# Reading a minibinder interface on a putative secreted protein

The target is a putative secreted protein from Pseudomonadota, or possibly one domain of it: MTPVQVSPSFFISSQIAPEDVTALAEQGFVALINNRPDGEAPDQPDSMDIEAAARAAGLAYLHAPMCGAEISLADVERIHDLTEQATGKVLGFCRSGARSMLGWALARSEDLPADELIALARGAGHDLSQWRSVFDARYAAHG

The starting design is a 79-residue minibinder: MTDRERAESLLRQAAEVRAMPSEQVNGPDVIAAILLIEKLLADGKFANDPVMKSKLEKALAFLKEFLRERNKKNPIDID

The two are predicted to dock like this:
Amino acid sequence: MTPVQVSPSFFISSQIAPEDVTALAEQGFVALINNRPDGEAPDQPDSMDIEAAARAAGLAYLHAPMCGAEISLADVERIHDLTEQATGKVLGFCRSGARSMLGWALARSEDLPADELIALARGAGHDLSQWRSVFDARYAAHG
Amino acid sequence: MTDRERAESLLRQAAEVRAMPSEQVNGPDVIAAILLIEKLLADGKFANDPVMKSKLEKALAFLKEFLRERNKKNPIDID
């Protein structure tokens, strides 16, 4: 897998393995966000094994699983806080990176306008245009 | 728009979802409603209004179940 850049500090990828974590740390990653529920595929590494590898390499780890596009507000806020507090690169992953792209966009929709989020997603190979009204609603509600 | 006006709009949206054929409902709109209701509740906007709090909790439960049931048929599936 190869991280795809979304913003200066946020990247997405397909599923990683515990064995990938050391190389990610060497590339300047300081946090991993797993947006994939455990048990979606028989060959899928368990989140806890990736977490153990992350901890051993000094990376922060968040499991914020998304079933399709469903994610709790609490997990959206955890993604926001982790990415805002990080002092280096953050990698979000799921099966393909698409859920990680949406989860980050939801987290940033309170402080970035929908046009910017959609443009950043397109630069990373994802079309979030159907989510414009969601981003607008969260932006307006925040204030 | 006041918190009460936001809550009432979200309750109307939930009622519209309940009244519509499932296939006509826009999935991202349901997700937006869920997140916005969760925000109102988490921020304690109606801590002193148990009637409104209860209405929002019931609408939230309904919308989550609606999405779960719809996803069995026609998932809002991103990979």

The site spans target helices bearing Leu73, Glu77, Trp131 and Val134, along with loops around Ala69 and Arg95. The binder lays helix 2 across this surface, while its tail, ending in Ile78 and Asp79, reaches target Arg95 and Arg99.

Each trial changes the current lead, the best binder so far, beginning with the starting design. All structures and outcomes here are computed predictions, untested in the laboratory.

## Trial 1

What happens with L36F in helix 2 and L67R in helix 3?

The modelled interaction stays about the same, and neither change is kept. Phe36 rests against target Ala137, Arg138 and Ala141, a patch that leucine only grazes. However, Arg67 gives up leucine's packing on target Glu70, and binder Lys39 loses its salt bridge to target Glu77. Gains and losses may cancel.

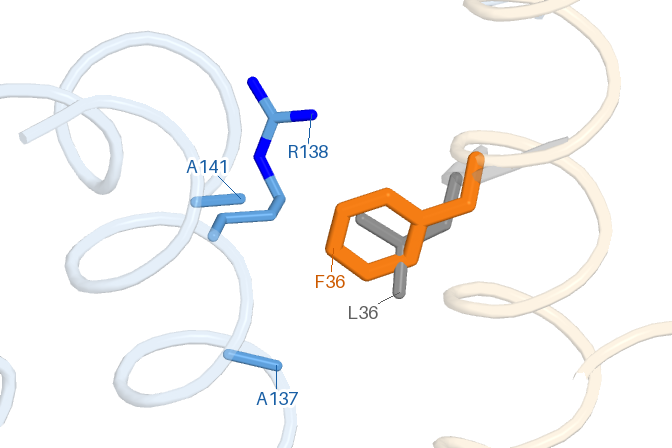
L36F beside target Ala137, Arg138 and Ala141, with the old side chain gray, the new one orange and target residues blue. Each close-up shows one of several predicted models, with close polar atoms joined by dashes; the description keeps to bonds found in a majority of the models.

## Trial 2

How do K39M in helix 2 and D79N at the tail's tip fare?

They make the modelled interaction far weaker and are dropped. Met39 leaves target Leu73 and Glu77 for Ala141. Asn79 loses aspartate's salt bridge to target Arg95 and its backbone hydrogen bonds to Arg95, Ser96 and Arg99. Both changes remove a charge that complements the target, a plausible cause.

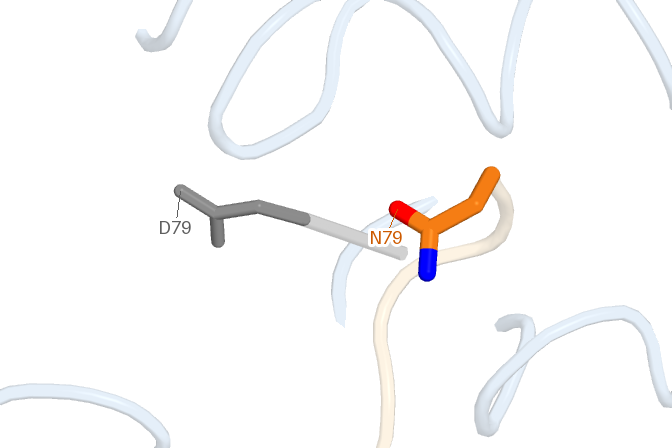
D79N, with the old binder laid onto the new pose and no target residue close enough to draw.

## Trial 3

What follows from K39L together with D77N in the tail?

The modelled interaction gets weaker, so the current lead stands. Leu39 still touches target Leu73 but cannot pair with Glu77 as lysine does. Binder residue 77 has no stable contact in either form. That points toward position 39, although the changes are not tested separately.

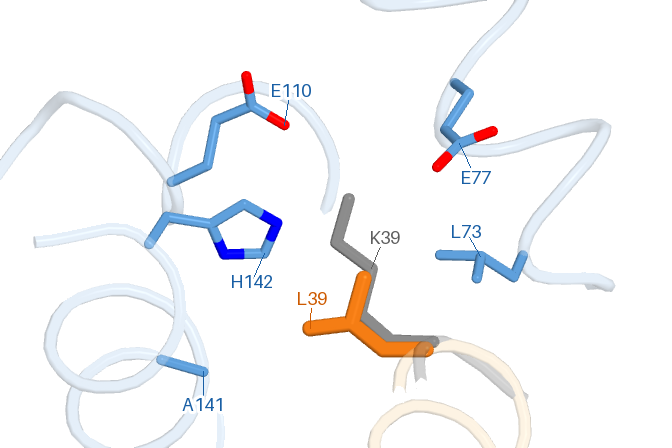
K39L among target Leu73, Glu77, Glu110, Ala141 and His142.

## Trial 4

What is the effect of shortening helix 2 side chains with L35V and E38D?

Modelled strength is essentially level, and the pair is set aside. The binder shifts, with Val35 meeting target Ala137 and Arg138 instead of Leu73. Asp38 loses glutamate's hydrogen bond to the target Leu73 backbone, and binder Lys39 loses its contacts too. New packing on target Ser133, Val134 and Ala137 may compensate.

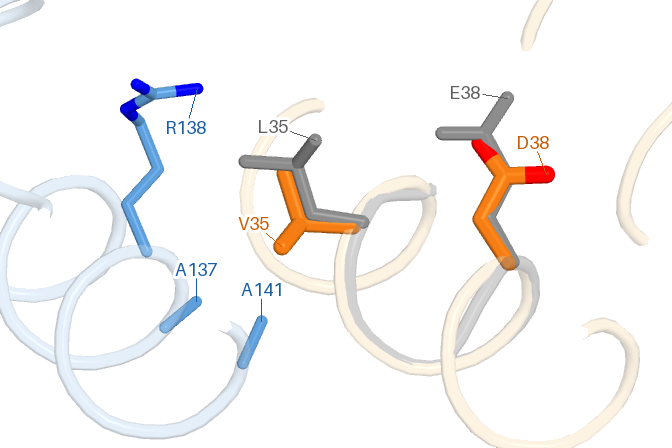
L35V and E38D with target Ala137, Arg138 and Ala141, the old binder laid onto the new pose.

## Trial 5

Where do K39T and L67F leave the design?

Its modelled interaction is weaker, and both are discarded. Phe67 keeps target Glu70 and adds Ala69, but the short Thr39 only brushes target Leu73 and forms no salt bridge. The loss at position 39 seems to outweigh the extra packing.

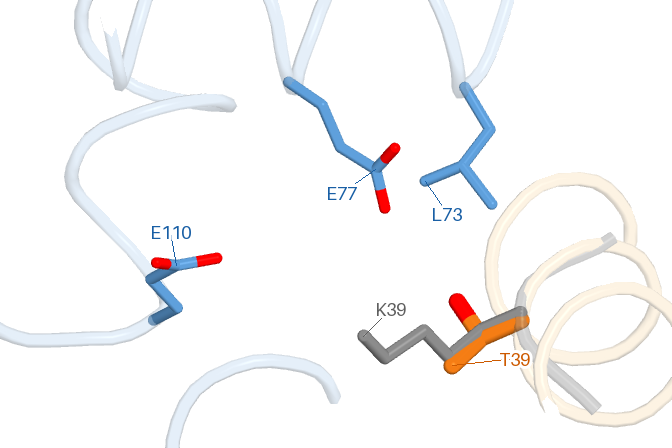
K39T near target Leu73, Glu77 and Glu110.

## Trial 6

What comes of D29Q and E38L in helix 2, combined with D79E?

The modelled interaction becomes far weaker, and none is retained. In the current lead, Asp29 hydrogen-bonds to target Ser133, Glu38 to the target Leu73 backbone, and Asp79 pairs with target Arg95. The variant cannot be placed reliably, so its contacts cannot reveal which change matters.

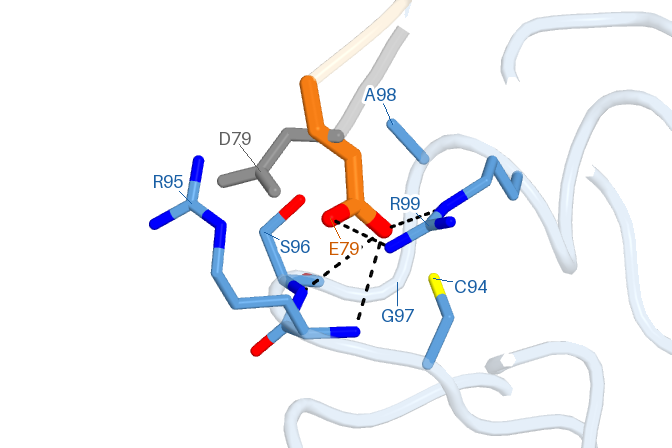
D79E beside the target stretch from Cys94 to Arg99.

## Trial 7

How does the design respond to S9K, G27K and R70E, one in each helix?

The modelled interaction hardly moves, leaving the current lead in place. None of these positions holds a stable target contact before or after, which may explain why the new charges are tolerated. Binder Pro28 loses its packing on target Gln130 without evident cost.

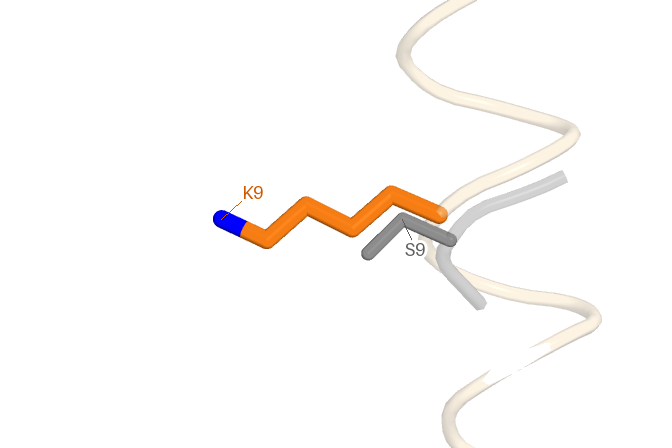
S9K, with no target residue close enough to draw.

## Trial 8

What do L35S, E38S and I78W do together?

A much weaker modelled interaction results, with no dependable binding geometry, and the set is rejected. Leu35 and Glu38 originally lie against target Leu73, while Ile78 nestles among target Gly68, Ala98, Arg99 and Leu102. The serines may be too small and polar, or tryptophan too bulky.

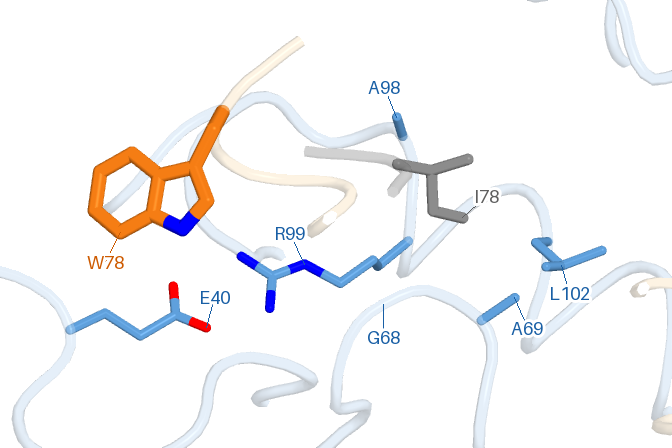
I78W near target Gly68, Ala98, Arg99 and Leu102, with the variant laid onto the earlier design's pose.

## Trial 9

What is the result of P28V, L35A and D79N?

The modelled interaction weakens sharply, so the current lead remains. The changes affect Pro28, which sits on target Gln130 and Trp131, as well as the contacts with target Leu73 and Arg95. No trustworthy pose emerges. D79N also accompanies the large loss in trial 2, making it a suspect without isolating it.

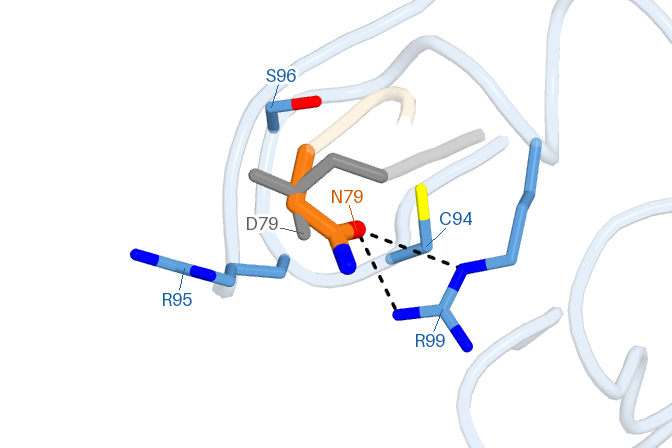
D79N with target Cys94, Arg95, Ser96 and Arg99.

## Trial 10

What happens when L36F is paired with R12D in helix 1?

The modelled interaction gets stronger, and this variant becomes the current lead. Phe36 again covers target Ala137, Arg138 and Ala141, while residue 12 has no lasting contact in either form. Target Glu70 gains packing from binder Ile31 and a salt bridge from binder Arg68, although hydrogen bonds to target Ser133 and Arg95 and the bridge to Glu77 disappear. L36F brings no net gain in trial 1, so the ring cannot take the credit alone.

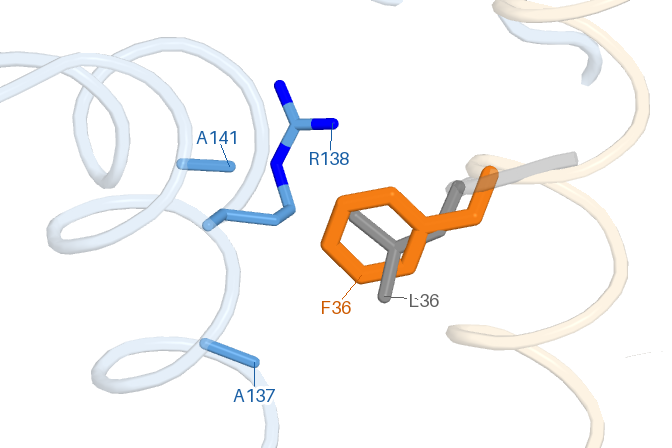
L36F against target Ala137, Arg138 and Ala141.

## Trial 11

How do P28F, the reversal F36L, and V51E in helix 3 fare?

They strengthen the modelled interaction and carry forward alongside R12D. Phe28 keeps proline's contacts with target Gln130 and Trp131 and also reaches Val134, a largely nonpolar patch suited to an aromatic ring. Leu36 retains target Ala137 and Arg138 but not Ala141, and residue 51 stays off the interface.

The pose shifts, bringing binder Arg6, Ile31 and Leu35 onto target Ala141, Val134 and Ile71, respectively, while binder Glu38 loses its hydrogen bond. Phe28 is a plausible contributor, but its effect is not isolated.

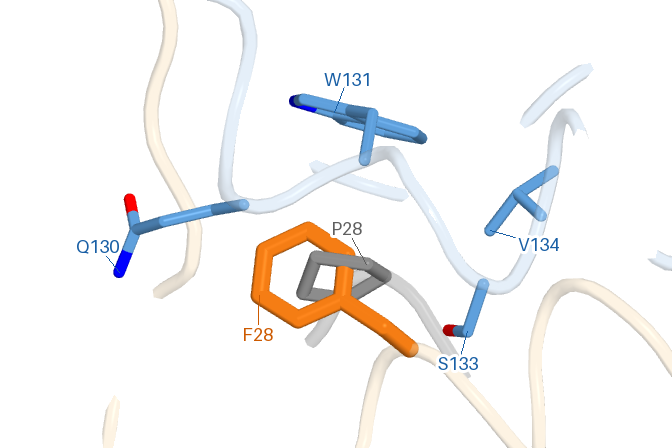
P28F beside target Gln130, Trp131, Ser133 and Val134.

## Trial 12

What effect do the loop changes M20A and A47E have?

There is no appreciable difference in the modelled interaction, and neither is adopted. Both positions lack a persistent target contact before and after, consistent with their tolerance of new side chains.

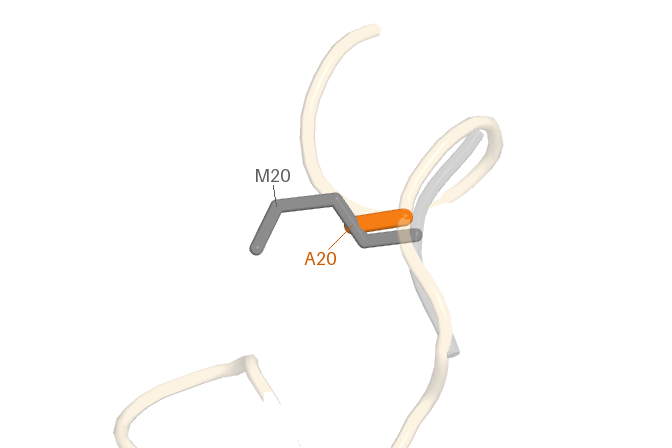
M20A, with no target residue near enough to show.

## Trial 13

What follows from F28M and E38N in helix 2?

This pair weakens the modelled interaction and is dropped. Met28 holds target Trp131 and Val134 but loses Gln130, while Asn38 touches target Leu73 as glutamate does. A flexible chain may cover the patch less well than a flat ring, though the shorter, neutral residue 38 could also contribute.

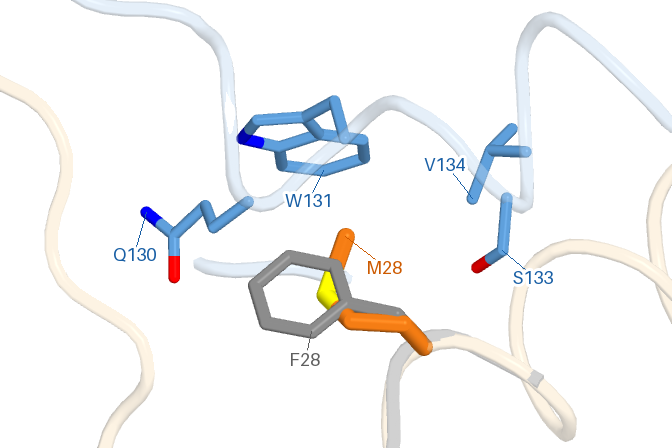
F28M with target Gln130, Trp131, Ser133 and Val134.

## Trial 14

How does the design respond to A42K in helix 2 and S54K in helix 3?

The modelled interaction holds roughly steady, so the current lead is unchanged. Unlike alanine, Lys42 reaches target Glu77 and forms a salt bridge, while residue 54 remains uninvolved. Binder Lys39 already pairs with that glutamate in the current lead, so another lysine may add little.

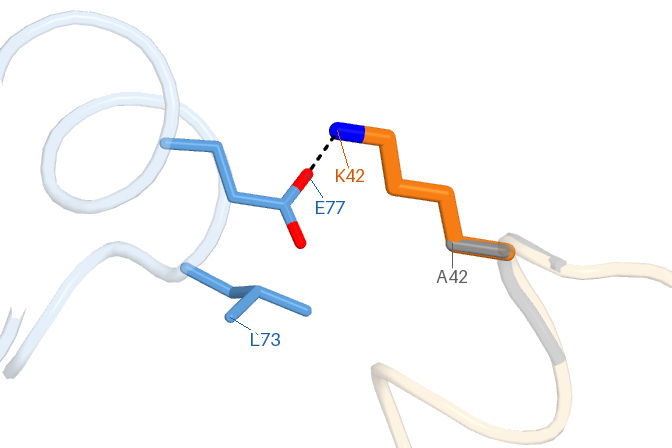
A42K near target Leu73 and Glu77.

## Trial 15

Where do F28L and K39I leave the design?

The modelled interaction is far weaker, and both are discarded. They remove the ring lying on target Gln130, Trp131 and Val134, and the charge facing target Glu77. Either loss could matter, but the variant's placement is too uncertain to read new contacts.

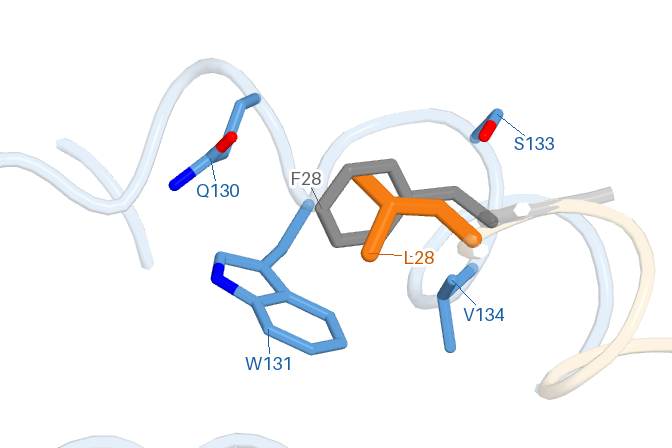
F28L beside target Gln130, Trp131, Ser133 and Val134.

## Trial 16

What comes of S9K and V17F in helix 1, together with A42K?

Modelled strength is about the same, and the changes are not kept. Positions 9 and 17 engage no target residue consistently, before or after. Lys42 again bridges to target Glu77 with no net benefit.

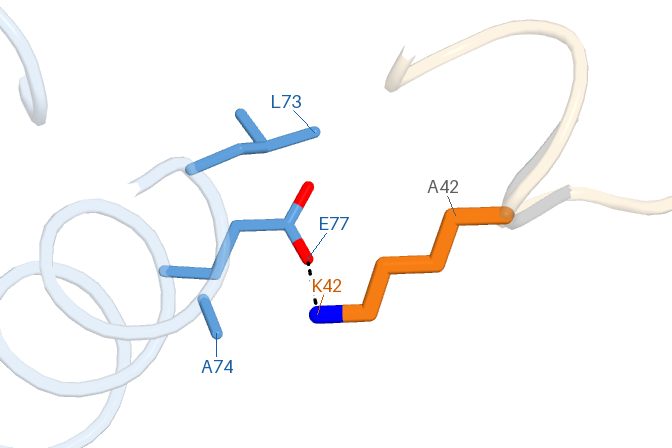
A42K with target Leu73, Ala74 and Glu77.

## The final design

The best design comes from trial 11 and carries R12D, P28F and V51E. Its modelled interaction is far stronger than that of the starting design.

Its sequence is: MTDRERAESLLDQAAEVRAMPSEQVNGFDVIAAILLIEKLLADGKFANDPEMKSKLEKALAFLKEFLRERNKKNPIDID

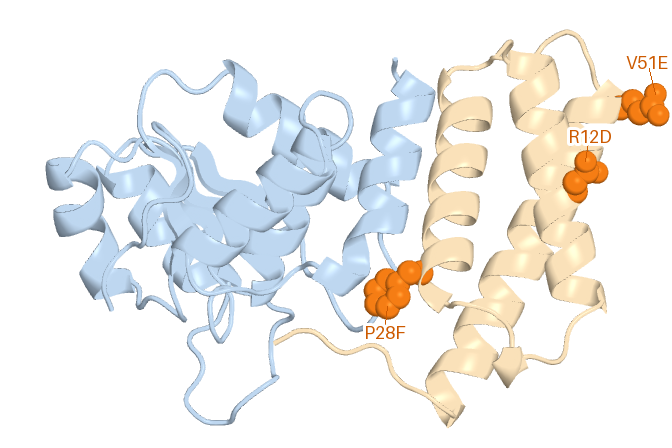
The whole final complex, with the target pale blue, the binder pale orange and side chains that differ from the start as orange spheres.

## What this target wants from a binder

The predictions favor a nonpolar face on helix 2. An aromatic residue at binder position 28, supported by Ile31 and Ala32, covers the patch around target Trp131 and Val134. Leucine at 35 meets target Ile71 and Leu73, and leucine or phenylalanine at 36 meets target Ala137 and Arg138.

Around this face, they favor complementary charges: binder Lys39 with target Glu77, binder Arg68 with target Glu70, and binder Asp79 with target Arg95. Every trial replacing Lys39 or Asp79 weakens the modelled interaction, though always alongside other changes. The Lys39 bridge sometimes vanishes without a net penalty, so lysine's long reach or overall charge may matter more than that one pairing. In the tail, the favored design keeps Ile76 against target Ala69 and Ile78 against target Ala98, Arg99 and Leu102.

The predictions argue against replacing Lys39 or Asp79, giving up the ring at 28, or pairing serines at 35 and 38 with a bulky residue at 78. An extra lysine facing target Glu77 offers no predicted gain.